# Shaping an antibody Fv against a GFA family protein

Target, a GFA family protein from Gammaproteobacteria: MIEKHIQAGGCLCGAIRYQISGPMRDVIACHCQQCQKSSGHHVAATRVAMTDFKLNQSTRLKWFHSSRSAKRGFCENCGSNLFWTKEDGSISIFAGTLDQPCGLRLSKHIFVEDKADYYDLTDNLPKFQKNG

Starting Fv: VH: EVQLQQSGTVLARPGTSVKMSCKASGYTFKYYLIHWVKQRPGQGLEWIGSIKARDGITNYKQKFKGKAKLTAVTSASTAYMEVNSLTNEDSAVYYCTRSPNYSPPDYWGQGTLVTVSA VL: DIQMTQTTSSLSASLGDRVTIGCRASQDVDKALNWYQQKPDGAVRLLIYYADNLASGVPSRFSGSGSGTHFSLTISNLEQEDIGTYFCHQNYGGLNTFGSGTKLEIK

Predicted complex (target, then binder):
């Protein structure tokens, strides 16, 4: 397989930069309460193996432990939310932090039962009440 | 096959302006910045500024504000730099180079030689 | 502005040598330090990005290290085509600064 693609990304202010050197899952939109509160809307994320993920600039990166098993990474300087992980060998990367073009498509919606009332889902993608 | 093709050598008189071009191919122009870099004979590389192809937003090194003007025509995948009020100190090779947002420049043009003489 | 210092302006070495070129930043740039090679004909290419990542198509005999304010580029097993001038460069926060360069010649 020809190694053609290093996908980079980062926060709004440029203090957090990362790269991905392996397969990326298509983007899933999560409408759960934690994703609403942490982002101000909802989160759309891809997922990669931790071994394919590298932080190139990270001195401003902070982690909020959102449950016993999971943590959310954000930039302390600009507030951008970037990551979610359970430290299970993979990491979810919030798709809006990827440099464009990223080559990914939104594929489905999950936790729609928790969706906020101020917006509708109008696309034809699969919509799951919970994790799907 | 990313390529940045720069316009040809310019011979210019003091006090005039020069406008040089950088034509991009092999990638989606609007997602990238174009940077411009000056190199005087026998000297190092000096960053002039950058332009975001999508929206035309520019960032300049302070000494080049008002001296250099960066523009881009996205439909032609071409960036331009105009240097005004030319003096002998403006005689240099000028490079264009691209970068992804917040990433270092990765592909460079061949350079445009500008010679300013009376 | 962040200043980048390369105290060695020129360097002469033999084929097969291991060469190290240093670079200092006037303030902490995290790992936002990159290395460029300019060939004698003027062509410039990226060698190393974010201190230690090898750019695509660059031979593995090139390597980089460092973070914060002190950085180095190492060329192992020096080859004739490695003649040129090597510039460090910082891009922390989108600002760009080049070092003064180190010219490498093969004796």
């Amino acid at each position: 397989m020809i190694e053609k693609h290093i996908q980079a990304g980062g926060c709004l202010c440029g203090a957090i930069r990362y790269q991905i050197s392996g397969p990326m899952r298509d983007v899933i939109a999560c409408h759960c309460q934690q994703c609403q509160k942490s982002s101000g809307h909802h989160v759309a994320a891809t997922r990669v193996a931790m071994t394919d993920f590298k932080l190139n600039q990270s001195t401003r990166l902070k982690w909020f432990h959102s449950s016993r098993s999971a943590k959310r990474g954000f930039c302390e300087n600009c507030g951008s939310n970037l990551f979610w992980t359970k430290e299970d060998g993979s990491i979810s990367i919030f798709a809006g932090t990827l440099d464009q073009p990223c080559g990914l498509r939104l594929s489905k919606h999950i936790f729609v039962e928790d969706k906020a009332d101020y917006y509708d889902l109008t696309d034809n993608l699969p919509k799951f009440q919970k994790n799907g | 096959e990313v390529q940045l093709q720069q316009s040809g050598t310019v011979l210019a008189r003091p006090g005039t302006s020069v406008k040089m071009s950088c034509k991009a191919s092999g990638y989606t122009f609007k997602y990238y910045l174009i940077h411009w870099v000056k190199q005087r004979p026998g000297q190092g590389l000096e960053w002039i500024g950058s332009i975001k192809a999508r929206d035309g937003i520019t960032n300049y090194k302070q000494k080049f504000k008002g001296k250099a003007k960066l523009t881009a025509v996205t439909s032609a995948s071409t960036a331009y730099m105009e240097v005004n009020s030319l003096t002998n100190e403006d005689s240099a090779v000028y490079y264009c180079t691209r970068s992804p947002n917040y990433s270092p420049p990765d592909y460079w043009g061949q350079g445009t030689l500008v010679t300013v003489s009376a | 502005d962040i200043q980048m210092t390369q105290t060695t302006s020129s360097l002469s070495a033999s084929l097969g040598d291991r060469v190290t070129i240093g670079c200092r930043a006037s303030q902490d740039v995290d790992k936002a330090l990159n290395w460029y090679q300019q060939k004698p004909d003027g062509a410039v290419r990226l060698l190393i990005y974010y201190a230690d990542n090898l750019a695509s198509g660059v031979p593995s005999r090139f390597s980089g290290s460092g973070s914060g304010t002190h950085f180095s580029l190492t060329i192992s097993n020096l080859e004739q085509e490695d003649i040129g001038t090597y510039f460090c460069h910082q891009n922390y926060g989108g600002l760009n600064t080049f070092g003064s360069g180190t010219k490498l010649e093969i004796k």

The site spans the target's Leu12–Ala15 loop, strand residues Arg17 and Gln19, the Lys54–Thr59 stretch and the Asp99–Pro101 loop. Every structure and binding outcome here comes from prediction rather than experiment. Numbering runs sequentially along each chain.

## CDR-H3 and its surroundings

What happens with heavy-chain Asp55Asn and Pro100Arg? Asp55 has no steady target contact, and Pro100 only grazes target Asp99. The candidate is predicted to bind better and becomes the best design so far. Arg100 packs against target Asp99 and hydrogen-bonds to the target's Gln100 backbone, while Asn55 makes no steady contact. That added reach plausibly outweighs a lost backbone bond from heavy-chain Asn101 to target Arg17, though neither change is tested alone.

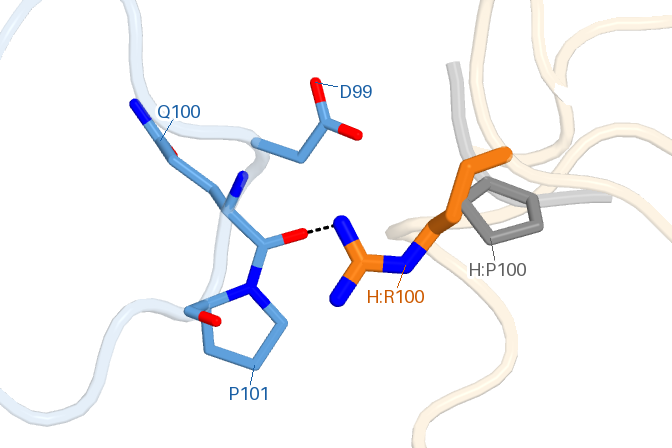
Heavy-chain Pro100Arg beside target Asp99–Pro101, with the old side chain gray, the new one orange and target residues blue. Only one of the repeated predictions is pictured each time, with dashes for its possible hydrogen bonds; some don't hold up in repeat predictions, and the text doesn't count them.

How do heavy-chain Arg100Gln and Tyr102Gly fare? Arg100 holds the contacts just described. Tyr102 lies against target Cys13, Gly14 and Arg17 and hydrogen-bonds to the target's Leu12 backbone. The modelled interaction gets weaker, so both changes are dropped. Gln100 keeps arginine's contacts, but Gly102 merely brushes target Arg17. Hydrogen bonds also shuffle elsewhere, but the missing ring is the likelier cause.

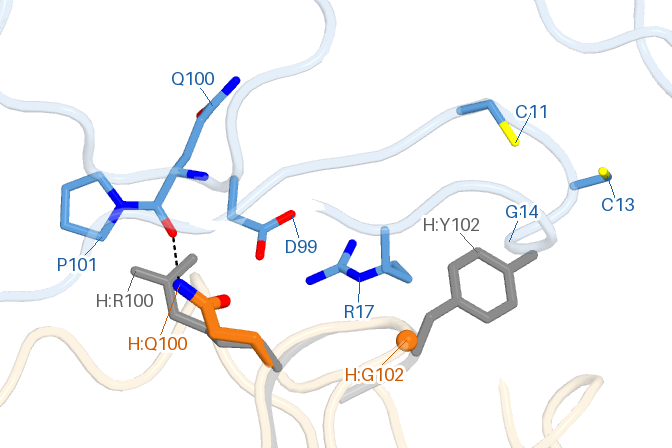
Heavy-chain Tyr102Gly and Arg100Gln near target Cys13, Gly14, Arg17 and Asp99–Pro101.

What about heavy-chain Tyr102Gln with light-chain Tyr49Trp? Tyr102 covers the target's Cys13 loop, and framework residue Tyr49 just reaches target Gln19. This pair ranks far worse and is discarded. No reliable pose emerges, so any reason is tentative: glutamine lacks a ring's broad face, and tryptophan may crowd its neighbours.

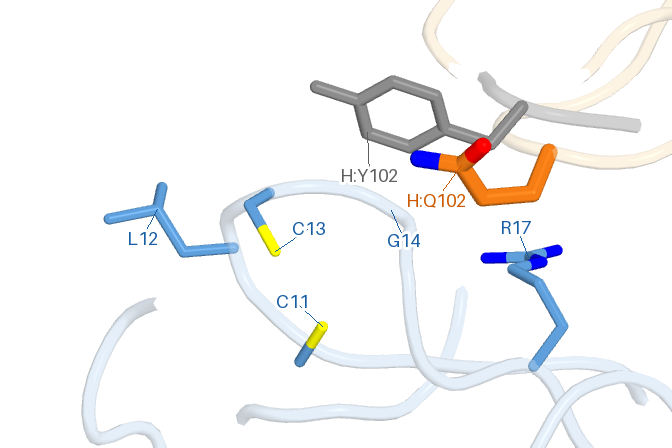
Heavy-chain Tyr102Gln, overlaid on the earlier design's pose, near target Cys11–Gly14 and Arg17.

Where do heavy-chain Arg100Met and light-chain Ala32Gln lead? Arg100 engages target Asp99 and Gln100, while Ala32 rests against target Gln57. The candidate is predicted to bind far worse and is set aside. Its placement is uncertain. Methionine's side chain is a poor hydrogen-bond partner, and glutamine may not fit where alanine sits.

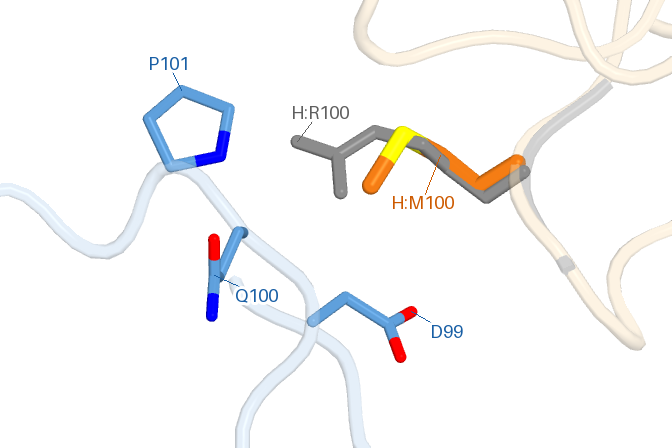
Heavy-chain Arg100Met, overlaid on the earlier design's pose, beside target Asp99–Pro101.

What follows from heavy-chain Tyr102Phe and Pro105Leu? Tyr102 supplies both ring packing and the bond to target Leu12, whereas Pro105 has no steady contact. The modelled interaction gets stronger, and both changes carry forward. Phe102 still packs on target Cys13 and Gly14, suggesting that the hydroxyl is dispensable. Leu105 makes no steady contact either, so the contacts do not explain the gain.

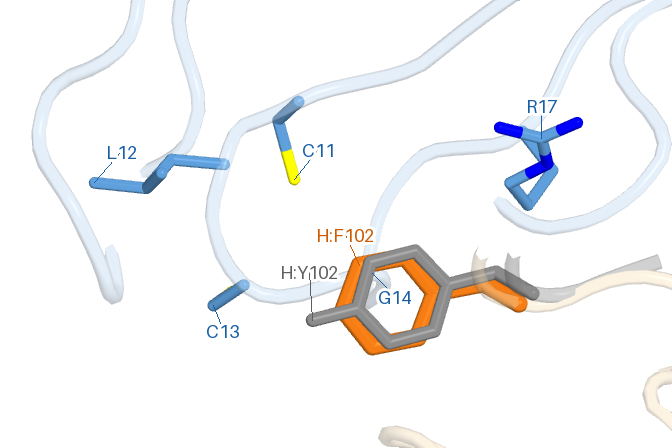
Heavy-chain Tyr102Phe against target Cys11–Gly14 and Arg17.

## The flanking loops

How does the Fv respond to heavy-chain Arg54Gln and light-chain Gly93Ser? At this stage Arg54 only skims target Gln100, and Gly93 skims target Cys13. The result ranks far worse, and neither change stays. The model finds no dependable pose, and such light contacts do little to explain why.

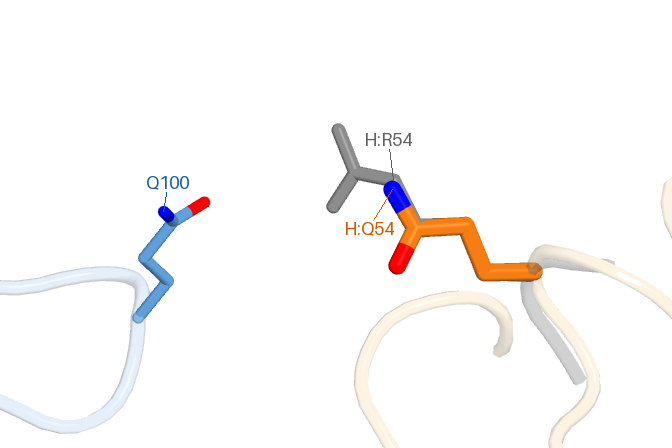
Heavy-chain Arg54Gln, overlaid on the earlier design's pose, near target Gln100.

What do heavy-chain Phe102Glu and light-chain Asp30Ser do? Phe102 covers target Cys13 and Gly14. Asp30 packs against target Gln57 and Thr59, hydrogen-bonding to the backbone of Ser58 and Thr59 and to the Thr59 side chain. Predicted binding is far worse, and the pair is rejected. The pose is unresolved, but glutamate probably suits the ring's site poorly, and serine is unlikely to reproduce a carboxylate's several bonds.

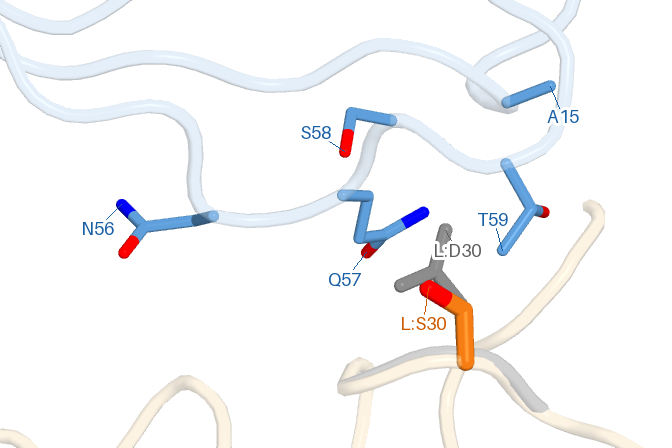
Light-chain Asp30Ser, overlaid on the earlier design's pose, near target Ala15 and Asn56–Thr59.

## The light chain and the target's strands

How do light-chain Asp30Ile and Tyr50His compare? Asp30 grips the target's Gln57–Thr59 turn. Tyr50 lies across target Arg17, Asn56 and Gln57 and hydrogen-bonds to Arg17. This candidate ranks far worse and is left behind, with no trustworthy pose. Isoleucine's side chain cannot accept hydrogen bonds, and histidine offers a smaller, more polar ring, so either could be responsible.

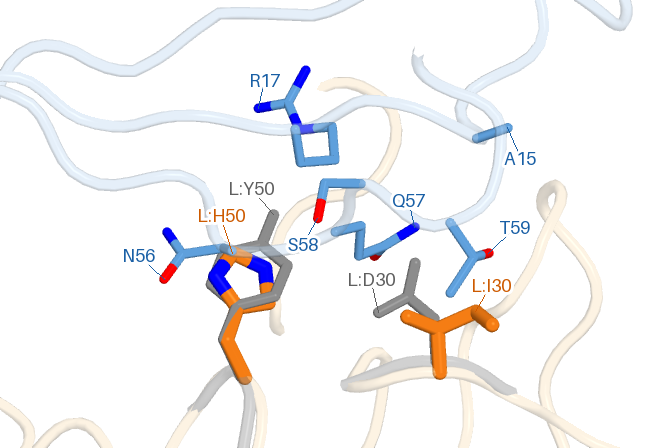
Light-chain Asp30Ile and Tyr50His, overlaid on the earlier design's pose, near target Ala15, Arg17 and Asn56–Thr59.

What comes of light-chain Tyr50Thr and Asn53Lys? Tyr50 spans three target residues, and Asn53 hydrogen-bonds to target Lys54 and Asn56. The modelled interaction gets far weaker, so the best design so far stands. Thr50 reaches only target Asn56, and Lys53 puts a positive charge beside target Lys54. The salt bridge from light-chain Asp52 to that lysine disappears, as does the bond from heavy-chain Ser103 to target Arg17. Reduced packing and charge repulsion probably both contribute.

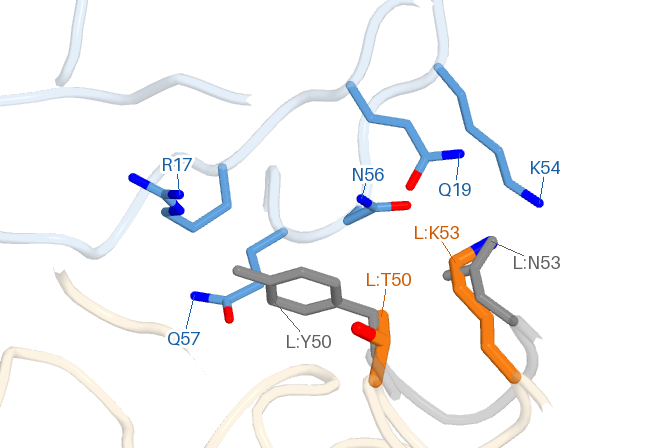
Light-chain Tyr50Thr and Asn53Lys facing target Arg17, Gln19, Lys54, Asn56 and Gln57.

## Around the target's Cys13 loop and Arg17

What is the effect of heavy-chain Phe102Thr and light-chain Tyr92Thr? Phe102 sits on target Cys13 and Gly14, and Tyr92 on target Ala15. The Fv is predicted to bind far worse, and neither change is kept. It has no well-defined pose, perhaps because short threonines cannot cover the loop as two rings do.

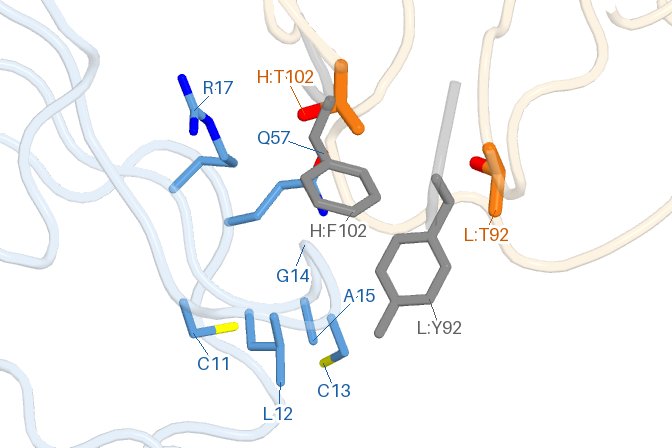
Heavy-chain Phe102Thr and light-chain Tyr92Thr near target Cys11–Ala15, Arg17 and Gln57.

How does heavy-chain Arg100Gln fare alongside light-chain Tyr50Phe? Arg100 contacts target Asp99 and Gln100, while Tyr50 adds a hydrogen bond with target Arg17 to its packing. The candidate ranks better and becomes the best design so far. Gln100 preserves arginine's contacts, so a positive charge seems unnecessary there. Phe50 gives up the hydrogen bond but keeps all its packing. Target Arg17 now also meets heavy-chain Phe102 and regains its backbone bond with heavy-chain Asn101, which may account for the gain.

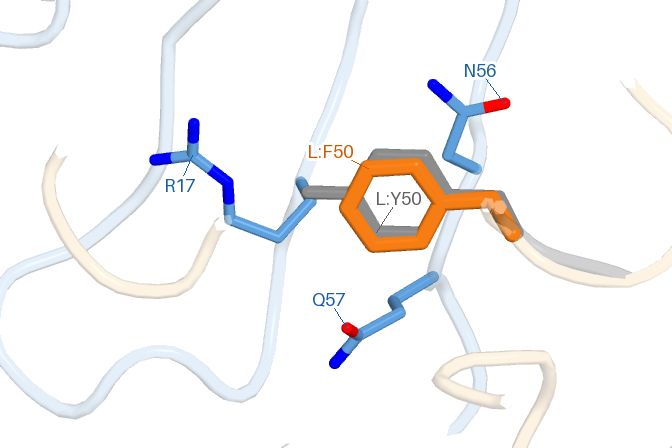
Light-chain Tyr50Phe against target Arg17, Asn56 and Gln57.

What about light-chain Tyr49Phe and Gly93Asn? The original residues make only glancing contact, with target Gln19 and Cys13 respectively. Predicted binding gets worse, and the changes are dropped. Phe49 still grazes target Gln19. Asn93 gains a hydrogen bond to the target's Ala15 backbone, but light-chain Tyr92 stops packing on that alanine, possibly an unfavourable trade.

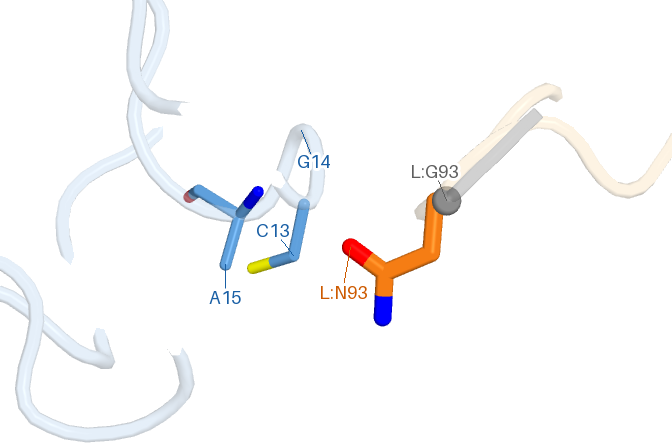
Light-chain Gly93Asn beside target Cys13–Ala15.

Where do heavy-chain Arg54Tyr and light-chain Tyr92Arg take the design? Arg54 now hydrogen-bonds to target Gln100, and Tyr92 packs against target Ala15 and Gln57. The pair ranks far worse and is not adopted. The pose shifts: Tyr54 packs on target Gln100 and Pro101, Arg92 just reaches target Asn77, and heavy-chain Gln100 loses its contacts. New contacts with target Glu3 apparently do not compensate.

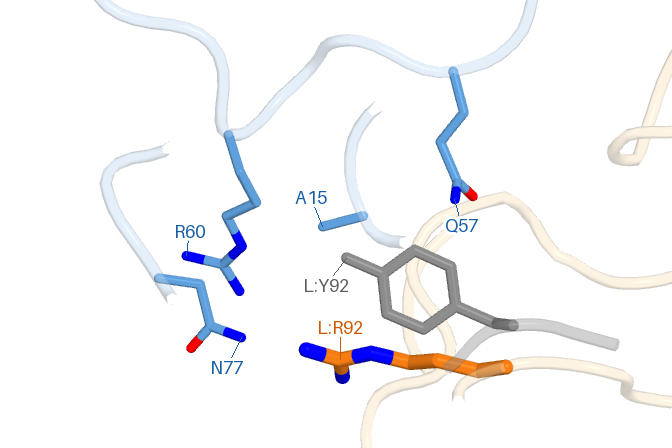
Light-chain Tyr92Arg with target Ala15, Gln57, Arg60 and Asn77.

What happens with heavy-chain Phe102Tyr and light-chain Gly93Leu? Phe102 lies against target Cys13, Gly14 and Arg17, while Gly93 brushes Cys13. The modelled interaction is about unchanged, so the best design so far stays. Tyr102 restores the bond to target Leu12, and Leu93 packs along target Cys13–Ala15. However, light-chain Ala32 loses target Gln57, light-chain Tyr92 loses target Ala15, and heavy-chain Asn101 switches from target Arg17 to Asp99. Gains and losses seem to cancel.

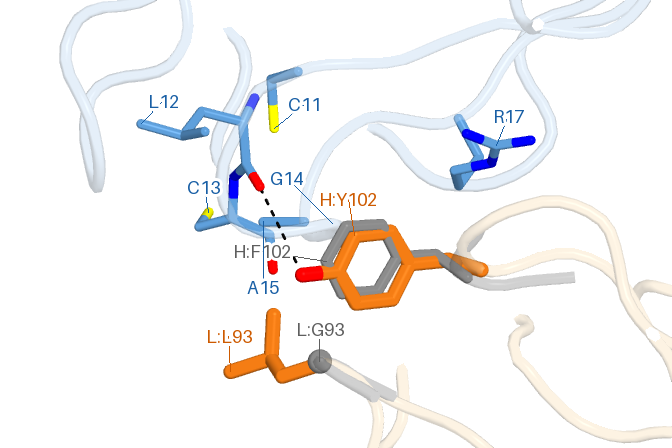
Heavy-chain Phe102Tyr and light-chain Gly93Leu around target Cys11–Ala15 and Arg17.

## What this target wants

The best design overall carries heavy-chain Asp55Asn, Pro100Gln, Tyr102Phe and Pro105Leu, plus light-chain Tyr50Phe. It is predicted to bind far better than the start, with a confidently modelled interface.

Its sequence: VH: EVQLQQSGTVLARPGTSVKMSCKASGYTFKYYLIHWVKQRPGQGLEWIGSIKARNGITNYKQKFKGKAKLTAVTSASTAYMEVNSLTNEDSAVYYCTRSQNFSPLDYWGQGTLVTVSA VL: DIQMTQTTSSLSASLGDRVTIGCRASQDVDKALNWYQQKPDGAVRLLIYFADNLASGVPSRFSGSGSGTHFSLTISNLEQEDIGTYFCHQNYGGLNTFGSGTKLEIK

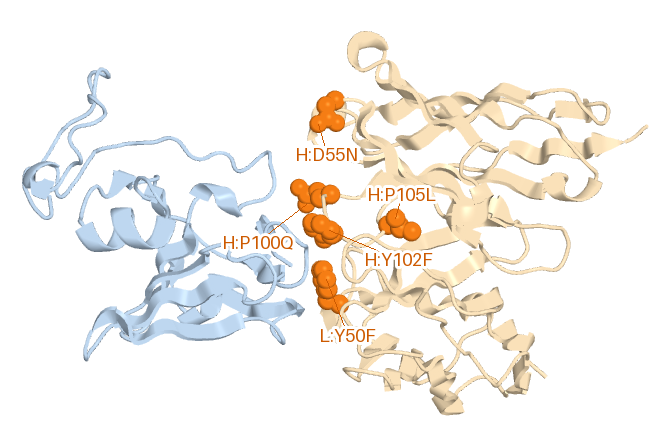
The whole complex, with the target pale blue, the binder pale orange and side chains that differ from the start as orange spheres.

Because the changes come in pairs, preferences at single positions remain inferences. The predictions favor phenylalanine or tyrosine at heavy-chain 102, over target Cys13 and Gly14, and at light-chain 50, across target Arg17, Asn56 and Gln57. They also favor keeping light-chain Tyr92 against target Ala15 and Gln57, and a small alanine at light-chain 32.

Around these rings, they favor well-matched polar groups. Glutamine or arginine at heavy-chain 100 reaches the target's Gln100 backbone, with heavy-chain Arg54 and Tyr31 meeting the same loop. Heavy-chain Asn101 and Ser103 bond to target Arg17. Light-chain Asp30 holds the target's Ser58–Thr59 turn, while light-chain Asp52 and Asn53 complement target Lys54.

The predictions argue against replacing the central rings with small or polar side chains, removing the carboxylate at light-chain 30, or placing a positive charge beside target Lys54. New contacts from light-chain 93 bring no predicted benefit in these candidates, where they come with the loss of neighbouring packing.